Researcher: The target is the bacterial putative hemin import ATP-binding protein HrtA: MLKFENVIKSFKDGNRNIEAVKDTNFEINKGDIVALVGPSGSGKSTFLTMAGALQTPTSGHILINNQDITTMKQKALAKVRMSEIGFILQATNLVPFLTVKQQFTLLKKKNKNVMSNEDYQQLMSQLGLTSLLNKLPSEISGGQKQRVAIAKALYTNPSIILADEPTAALDTENAIEVIKILRDQAKKRKKACIIVTHDERLKAYCDRSYHMKDGVLNLENETVE

The starting nanobody, numbered sequentially along its chain, is: EVQLVESGGGLVQPGGSLRLSCVGSGRTYGYDYMGWYRQAPGQEPEFLARISTDRSANYADSVKGRFTISRDLAKSTVYLQMDYLKPEDTAVYYCNAEFGDGILEAWGQGTQVTVSS

Predicted complex (target, then binder):
């Protein structure tokens, strides 16, 4: 589904070459939800943005659905991002002059393939957003904004979900609710989910967890279910 | 995290000029496009201008010739130079940025521009 083959990502820092992600092999399949944990600056965001086709590795190969995206030209790569990848970022910057409902209307106009109206209504209900459809972002809480951002990422019906600290602004109850929705996307909708977090509570809901430190990715824990 | 902060709004007389700035922070790979929108009280939001990384610019007909968009790629900053301002230009002005071919968007909180004698 998503595979890293000997992936390295380096950046220049003055005269130095900094390996943000060191020689990494990784694989996630349909139905898997995994956690990626580690300290700030460990390479987690670099890993995630490469997995999302937003950054090209310095060396190695990244495959999505057995297609090597590392060698794709920008037009083909953009198509992969639009059709396969749903990003959930810590920043929940909604269009400030559009209501919650209008956020999705705009997104549908930009995207050919969105979830069915039936699935959309179910998702909005699960996230507790149905009563908020006519409200502007300034009229809802930070946690509600985050749940709208999660819904937007899922609305385009991606096969791969990449979440960067998706619960950082949420209390415990809302954080658990969000992770359960992401787990249902993986298990019931046969998607691959990678969740970058420092929140230990989320590990119990994932199939396995990886720890990243100084650019090195290691399997930390595997949950048998 | 992607953050956009607008500045440079304020009160100006008809015929005057203002220069808006929007500074982006966060991701190291920059933005594909940065742009400006506005919304006056009781009006629909209006696209004004956008600029790509190669500095190609597009303008709405309503501001073409009066507004100029530019960007500083190194500082992740976009500017909107507004000349020959009219009372009809009174609005909240919003900066946005897009990357991943529009998959991810960031928006500023807006800055007020008021054109009044």
């Amino acid at each position: 589904m998503l595979k890293f083959e000997n992936v390295i990502k380096s950046f220049k820092d003055g005269n130095r070459n900094i390996e943000a992600v060191k020689d990494t092999n990784f694989e996630i399949n349909k139905g898997d939800i995994v956690a990626l944990v580690g300290p700030s600056g460990s390479g987690k965001s670099t890993f995630l943005t490469m997995a999302g086709a937003l950054q090209t590795p310095t060396s190695g190969h990244i495959l999505i659905n057995n297609q090597d995206i590392t060698t794709m030209k920008q037009k083909a790569l953009a198509k992969v991002r639009m059709s396969e990848i749903g990003f959930i970022l810590q920043a929940t910057n909604l269009v400030p002059f559009l209501t919650v409902k209008q956020q999705f209307t705009l997104l549908k106009k930009k995207n050919k393939n969105v979830m069915s109206n039936e699935d959309y209504q179910q998702l909005m209900s699960q996230l507790g957003l149905t009563s908020l459809l006519n409200k502007l972002p300034s009229e809802i809480s930070g946690g509600q904004k985050q749940r709208v951002a999660i819904a937007k990422a899922l609305y385009t019906n991606p096969s791969i979900i990449l979440a960067d600290e998706p619960t950082a602004a949420l209390d415990t109850e809302n954080a658990i609710e969000v992770i359960k929705i992401l787990r249902d996307q993986a298990k019931k909708r046969k998607k691959a989910c990678i969740i970058v977090t420092h929140d230990e509570r989320l590990k119990a809901y994932c199939d396995r967890s990886y720890h990243m430190k100084d650019g090195v990715l290691n399997l930390e824990n595997e949950t048998v279910e | 995290e992607v953050q956009l902060v607008e500045s440079g709004g304020g009160l100006v007389q008809p015929g005057g000029s203002l220069r808006l700035s929007c500074v982006g922070s966060g991701r190291t790979y920059g933005y594909d496009y940065m742009g400006w929108y506005r919304q006056a009280p009781g009006q629909e939001p209006e696209f004004l201008a956008r600029i790509s990384t190669d500095r190609s610019a597009n303008y709405a007909d309503s501001v073409k010739g009066r507004f100029t968009i530019s960007r500083d790629l190194a500082k992740s900053t976009v500017y909107l130079q507004m000349d020959y301002l009219k009372p009809e230009d009174t609005a909240v002005y919003y900066c946005n940025a897009e990357f991943g071919d529009g998959i991810l968007e960031a928006w500023g909180q807006g800055t007020q521009v008021t054109v009044s004698s």

Modeller: The structures and binding outcomes here are all computed predictions, not measurements.

Researcher: Would the Gly30Leu design, edited in CDR1, bind better or worse than the starting nanobody?

Modeller: Far worse, by prediction. Gly30 has no steady contact with the target, and with leucine the binder cannot be placed confidently, so contacts don't explain the result. The loop may need glycine's flexibility or small size. The starting design remains the baseline.

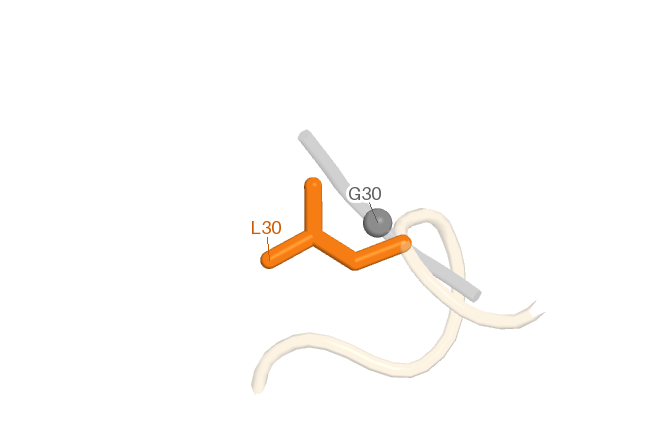
Gly30Leu, with no target residue near enough to draw; close-ups show old side chains in gray, new ones in orange and target residues in blue. In every panel, a dashed line is a polar contact in that particular model; some don't hold up in repeat predictions, and the text doesn't count them.

Researcher: Would you expect Leu104Trp, in CDR3, to loosen the binder's hold?

Modeller: Yes, the predicted hold loosens. Leu104 rests against a hydrophobic patch formed by the target's Leu54, Phe87 and Leu89. Tryptophan gives no reliable pose, so I can only infer that its broad double ring fits poorly here. Leucine stays.

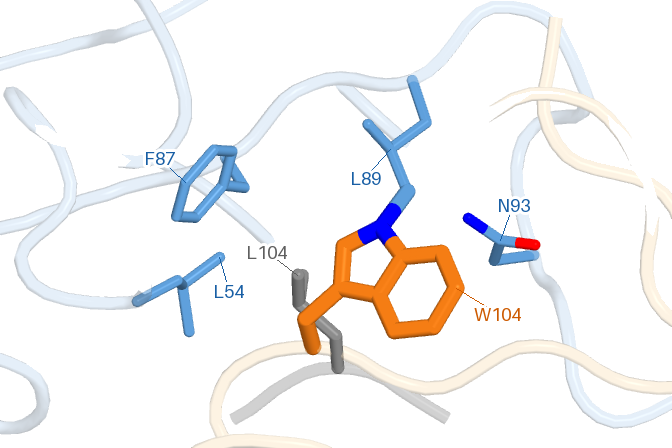
Leu104Trp beside target Leu54, Phe87, Leu89 and Asn93.

Researcher: Next door, is Ile103Tyr a gain, a loss or neutral for binding?

Modeller: A predicted gain. Isoleucine touches only the target's Arg81. Tyrosine also reaches target Leu54 and Met82 and hydrogen-bonds to the backbone of Ile85. A ring with a polar tip seems to suit this pocket, enough to outweigh a lost salt bridge between binder Asp101 and target Arg81. This design becomes the baseline.

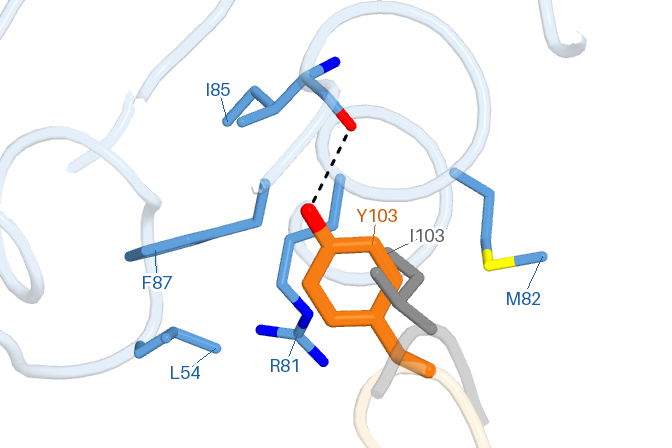
Ile103Tyr among target Leu54, Arg81, Met82, Ile85 and Phe87.

Researcher: Is Phe99Asp, also in CDR3, worse at binding than that baseline?

Modeller: Yes, it is predicted to be far worse, and is dropped. Phe99 lies against target Leu54, whereas aspartate only grazes Arg81. Binder Asp101 picks up target Ala78, but Tyr103 loses its hydrogen bond and Leu104 loses target Phe87. A charge beside the hydrophobic patch probably unsettles the loop.

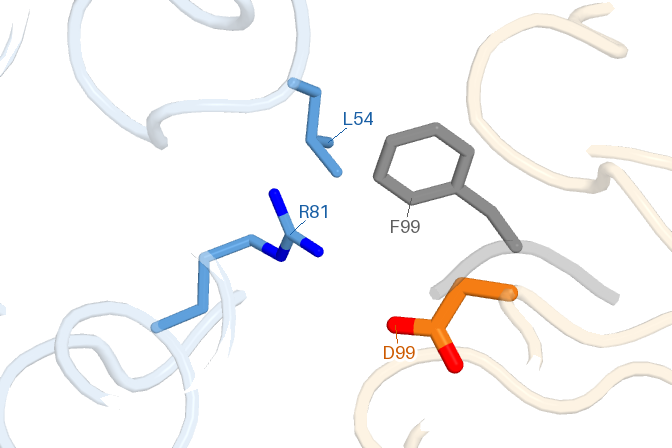
Phe99Asp with target Leu54 and Arg81.

Researcher: If we introduce Asp54Ser + Phe99Thr + Tyr103Ile, should the binder improve?

Modeller: No, expect a decline, so the baseline stands. The binder's position 54, in CDR2, makes no steady contact either way, and Thr99 only brushes target Leu54 and Arg81. Ile103 keeps just Met82 of tyrosine's target partners. Binder Arg27 gains target Thr49 and Asp101 regains its salt bridge, without making up the difference. Losing tyrosine is a plausible cause, though this design doesn't isolate it.

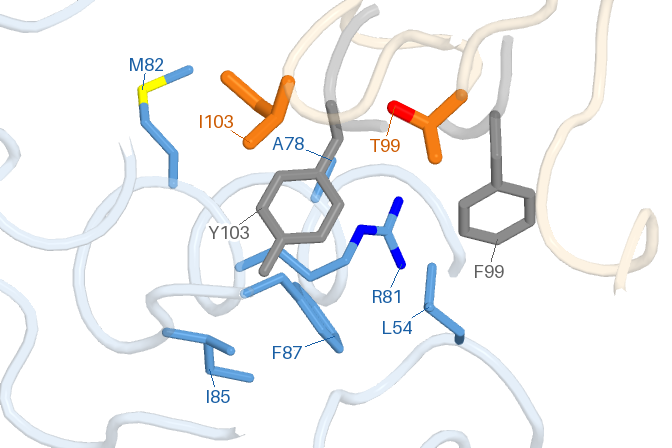
Tyr103Ile + Phe99Thr near target Leu54, Arg81, Met82 and Ile85.

Researcher: Does Phe99Thr alone favour or disfavour binding?

Modeller: Neither, in the prediction. Threonine makes no lasting contact, and both it and Tyr103 are out of touch with target Leu54. Meanwhile binder Glu1 gains target Leu89 and a hydrogen bond to the Gln90 backbone, and binder Asp101 meets target Ala78. The ring at 99 thus seems dispensable, which suggests that aspartate's trouble is its charge. The baseline keeps Phe99.

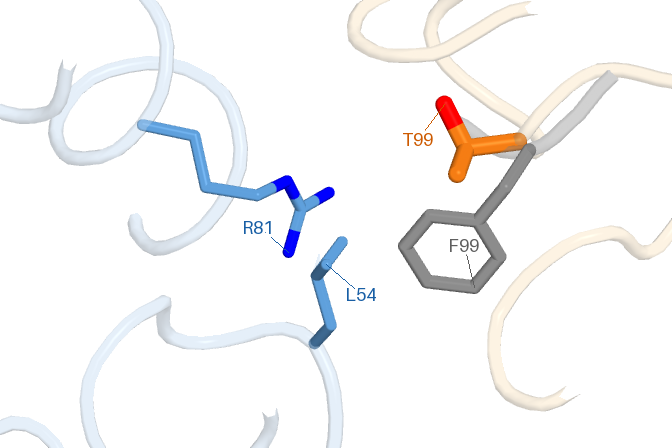
Phe99Thr with target Leu54 and Arg81.

Researcher: Would Tyr103Pro + Leu104Ile + Glu105Asn bind better or worse than the baseline?

Modeller: Far worse, as modelled. Pro103 retains target Arg81 and Met82 but loses Leu54 and the hydrogen bond, while Ile104 misses target Leu89. Glu105's salt bridge to target Lys110 gives way to a faint contact with Asn93. New salt bridges join binder Asp32 and Glu98 to target Arg81 and Lys110, respectively, but apparently cannot compensate. The edits' effects can't be separated, and none is kept.

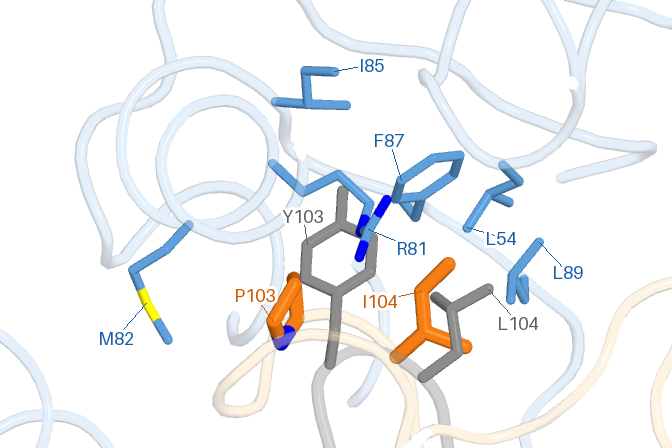
Tyr103Pro + Leu104Ile with target Leu54, Arg81, Met82, Phe87 and Leu89.

Researcher: Would you expect Tyr29Lys + Tyr31Met + Tyr103Ala to loosen the hold?

Modeller: Yes, it is predicted to loosen greatly. In the baseline's CDR1, Tyr29 has no stable contact and Tyr31 just skims target Leu89. Alanine at 103 removes the ring that lies against target Leu54, Arg81 and Met82. That may matter most, but the new pose is too uncertain to tell. All three tyrosines stay.

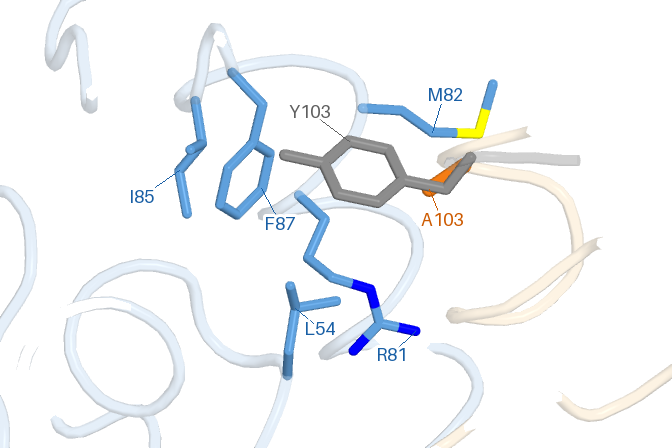
Tyr103Ala with target Leu54, Arg81, Met82, Ile85 and Phe87.

Researcher: How would you label Tyr103Glu: gain, loss or neutral?

Modeller: A computed loss. Glutamate only grazes target Ala78 and Arg81, giving up tyrosine's packing and hydrogen bond. It forms no salt bridge with that arginine, which suggests the pocket rewards filling more than charge matching. The baseline is unchanged.

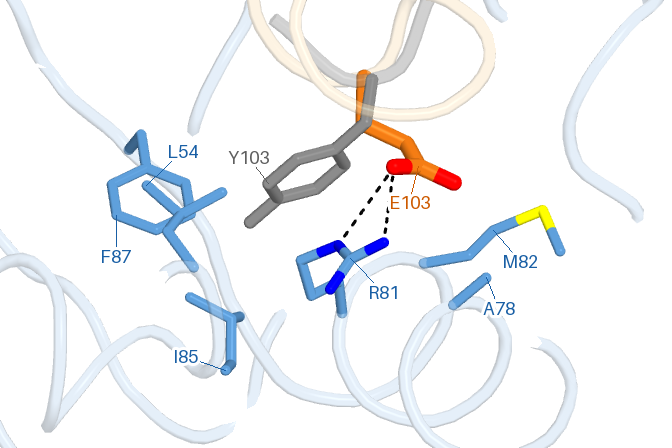
Tyr103Glu near target Leu54, Ala78, Arg81 and Met82.

Researcher: Is Arg27Phe, in CDR1, worse at binding than the baseline?

Modeller: No, it is predicted to be better. Arg27 sits against target Ser45 and Asp164, with a hydrogen bond to the first and a salt bridge to the second. Phenylalanine finds no steady partner, so the contacts don't account for the gain. The new baseline carries Arg27Phe + Ile103Tyr.

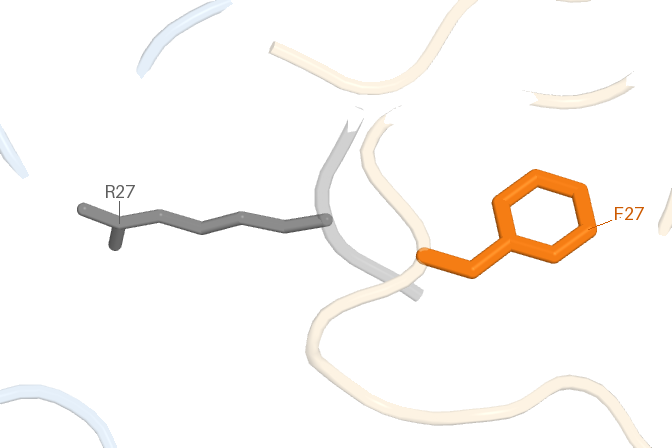
Arg27Phe, with the old binder laid onto the new pose and no target residue close enough to draw.

Researcher: Should we expect Phe99Thr + Tyr103Val + Glu105Ile to improve the binder?

Modeller: No, expect a steep decline. In this baseline, Phe99 touches target Leu54, Tyr103 nestles among target Leu54, Arg81, Met82, Ile85 and Phe87, and Glu105 pairs with target Lys110. The edited binder has no dependable pose. Since Phe99Thr alone is neutral on the earlier baseline, I suspect the smaller residue at 103, the lost charge at 105, or both. Nothing carries forward.

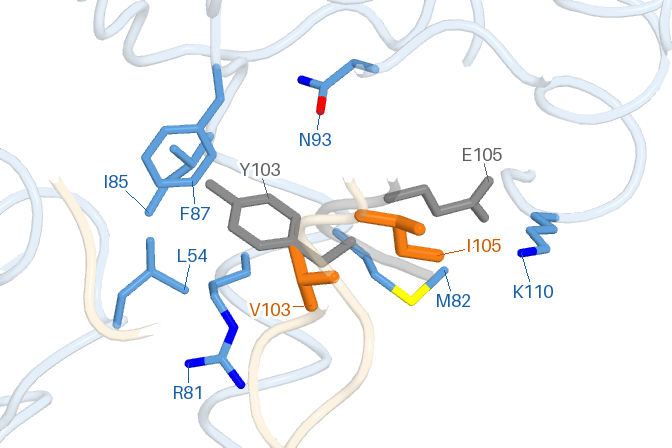
Tyr103Val + Glu105Ile with target Leu54, Arg81, Met82, Phe87 and Lys110.

Researcher: Does Gly102Met, in CDR3, favour or disfavour binding?

Modeller: It strongly disfavours predicted binding. Glycine makes no steady contact and methionine gains one with target Lys110, so the contacts alone don't explain this. Glycine may permit a bend that positions the next binder residues, and it stays.

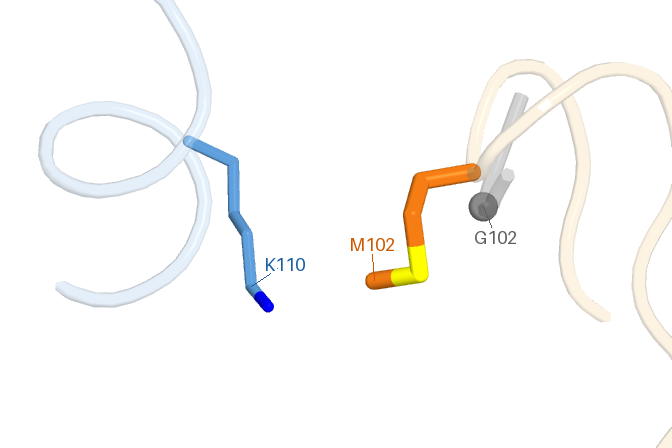
Gly102Met beside target Lys110.

Researcher: Would Tyr103Ile on its own bind better or worse than the baseline?

Modeller: Worse, by prediction. Isoleucine holds on to target Arg81 but loses Leu54, Met82, Ile85 and Phe87. Being hydrophobic seems insufficient when a short, branched side chain cannot span the pocket. Tyrosine stays.

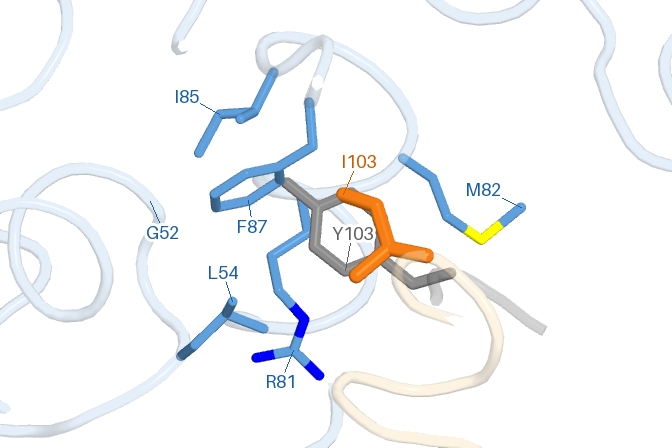
Tyr103Ile among target Leu54, Arg81, Met82, Ile85 and Phe87.

Researcher: Would you expect Tyr103Lys to loosen the hold?

Modeller: Yes, the modelled hold loosens, and the edit is dropped. Lysine lies along target Arg81 and is long enough to hydrogen-bond to the Ile85 backbone, but lacks tyrosine's wider packing. Binder Tyr29 also loses target Phe87. Reach and a donor group apparently cannot replace the ring.

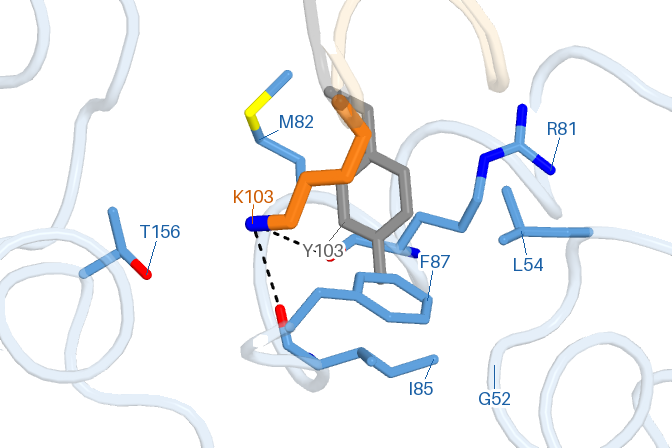
Tyr103Lys among target Leu54, Arg81, Met82, Ile85 and Phe87.

Researcher: Is Tyr103Trp + Leu104Tyr + Ala106Leu a gain, a loss or neutral?

Modeller: A predicted gain, and it becomes the baseline. Trp103 keeps all of tyrosine's packing partners and hydrogen-bonds to the backbone of target Arg81 and Ile85. Where Leu104 touches target Leu54 and Leu89, Tyr104 meets Phe87, Leu89 and Asn93 and bonds to the Leu89 backbone. Ala106 hardly reaches target Asn93, while Leu106 rests on target Thr92.

Elsewhere, binder Val2 gains a backbone hydrogen bond to target Gln90 and Phe99 gains target Phe87, though Tyr29 loses target Leu89. The larger side chains seem to cover more surface while satisfying backbone groups, but this design alone credits no single edit.

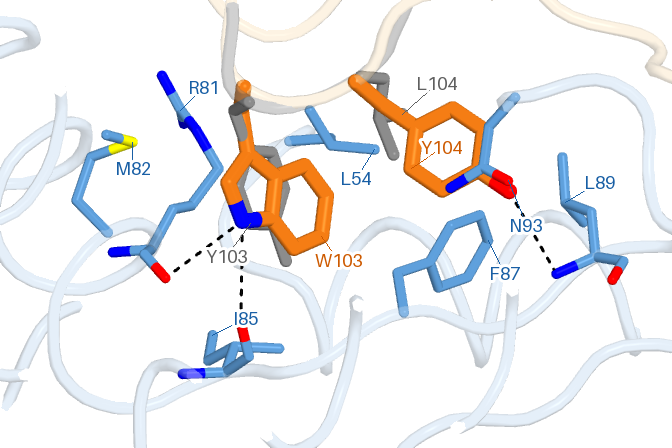
Tyr103Trp + Leu104Tyr with target Leu54, Arg81, Met82, Ile85, Phe87, Leu89 and Asn93.

Researcher: Is the Trp103Tyr design worse at binding than this baseline?

Modeller: Yes, far worse in the prediction. Tyrosine keeps the backbone hydrogen bonds and touches target Arg81 and Met82, but no longer packs against Leu54, Ile85 or Phe87. Binder Tyr104 picks up target Leu54, while binder Val2, Tyr94 and Phe99 lose their links to target Gln90, Phe97 and Phe87, respectively. This isolates tryptophan's value in this setting, probably from filling the pocket more fully. Trp103 stays.

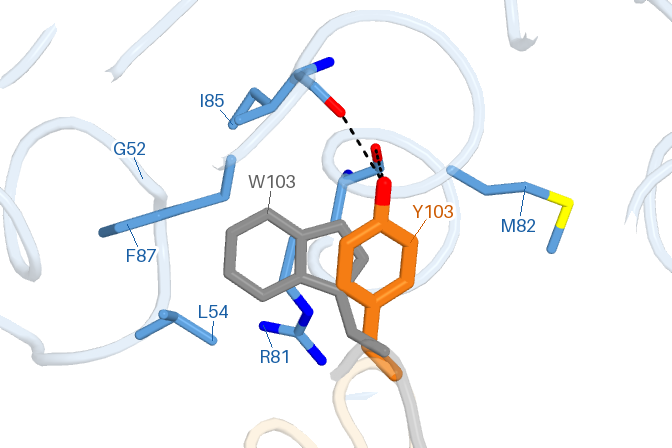
Trp103Tyr among target Leu54, Arg81, Met82, Ile85 and Phe87.

Researcher: If we introduce Tyr104Phe, should the binder improve?

Modeller: No, expect a large decline. Removing the hydroxyl removes the bond to the target's Leu89 backbone. The ring still touches target Leu89 and Asn93, but loses Phe87, and the pose shifts. Binder Thr28 and Tyr29 now hydrogen-bond to target Leu54 and Thr56, while binder Val2, Tyr29 and Tyr94 lose their links to target Gln90, Thr49 and Phe97. I infer that the hydroxyl helps hold the binder in register. Tyr104 stays.

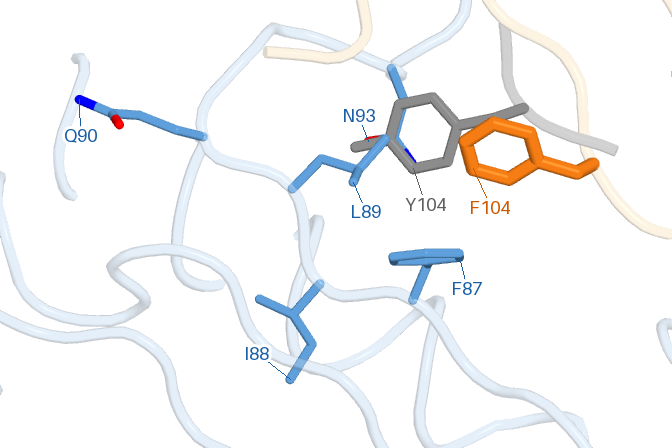
Tyr104Phe with target Phe87, Ile88, Leu89, Gln90 and Asn93.

Researcher: Which design is best overall?

Modeller: The one carrying Arg27Phe + Ile103Trp + Leu104Tyr + Ala106Leu. It is predicted to bind far better than the start, with moderate confidence in its interface: EVQLVESGGGLVQPGGSLRLSCVGSGFTYGYDYMGWYRQAPGQEPEFLARISTDRSANYADSVKGRFTISRDLAKSTVYLQMDYLKPEDTAVYYCNAEFGDGWYELWGQGTQVTVSS

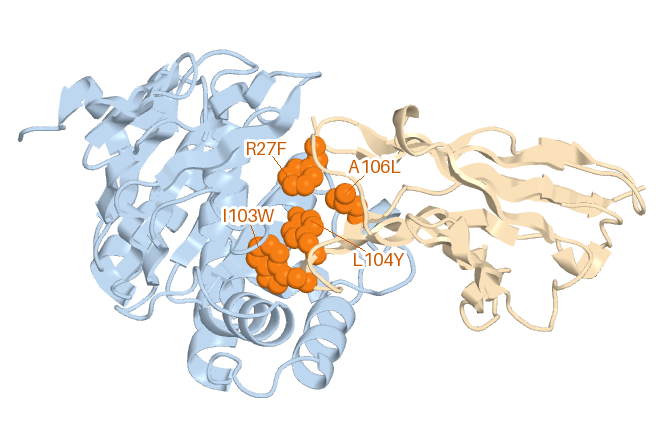
The whole final complex, with the target pale blue, the binder pale orange and side chains that differ from the start as orange spheres.

Researcher: What does this target want from a binder?

Modeller: The predictions favour a CDR3 that combines aromatic packing with hydrogen bonds to the target's backbone. At binder position 103, tryptophan does best in the pocket of target Leu54, Arg81, Met82, Ile85 and Phe87, and tyrosine beats isoleucine, lysine and glutamate. At 104 they favour tyrosine, with its hydroxyl reaching the backbone of target Leu89.

Around that core, binder Glu105 pairs with target Lys110 and Leu106 covers target Thr92, although neither is tested alone. In the final model, binder Phe27 lies against target Phe87 and Leu89, and Tyr29 hydrogen-bonds to target Thr46 and Gln55. The unedited framework residues Tyr37, Pro45, Tyr94 and Trp107 gather around target Phe97.

Binder position 99 tolerates threonine on an earlier baseline, but the predictions argue against aspartate there. They also disfavour bulky replacements for Gly30 or Gly102, short or charged side chains at 103, and tryptophan or phenylalanine at 104.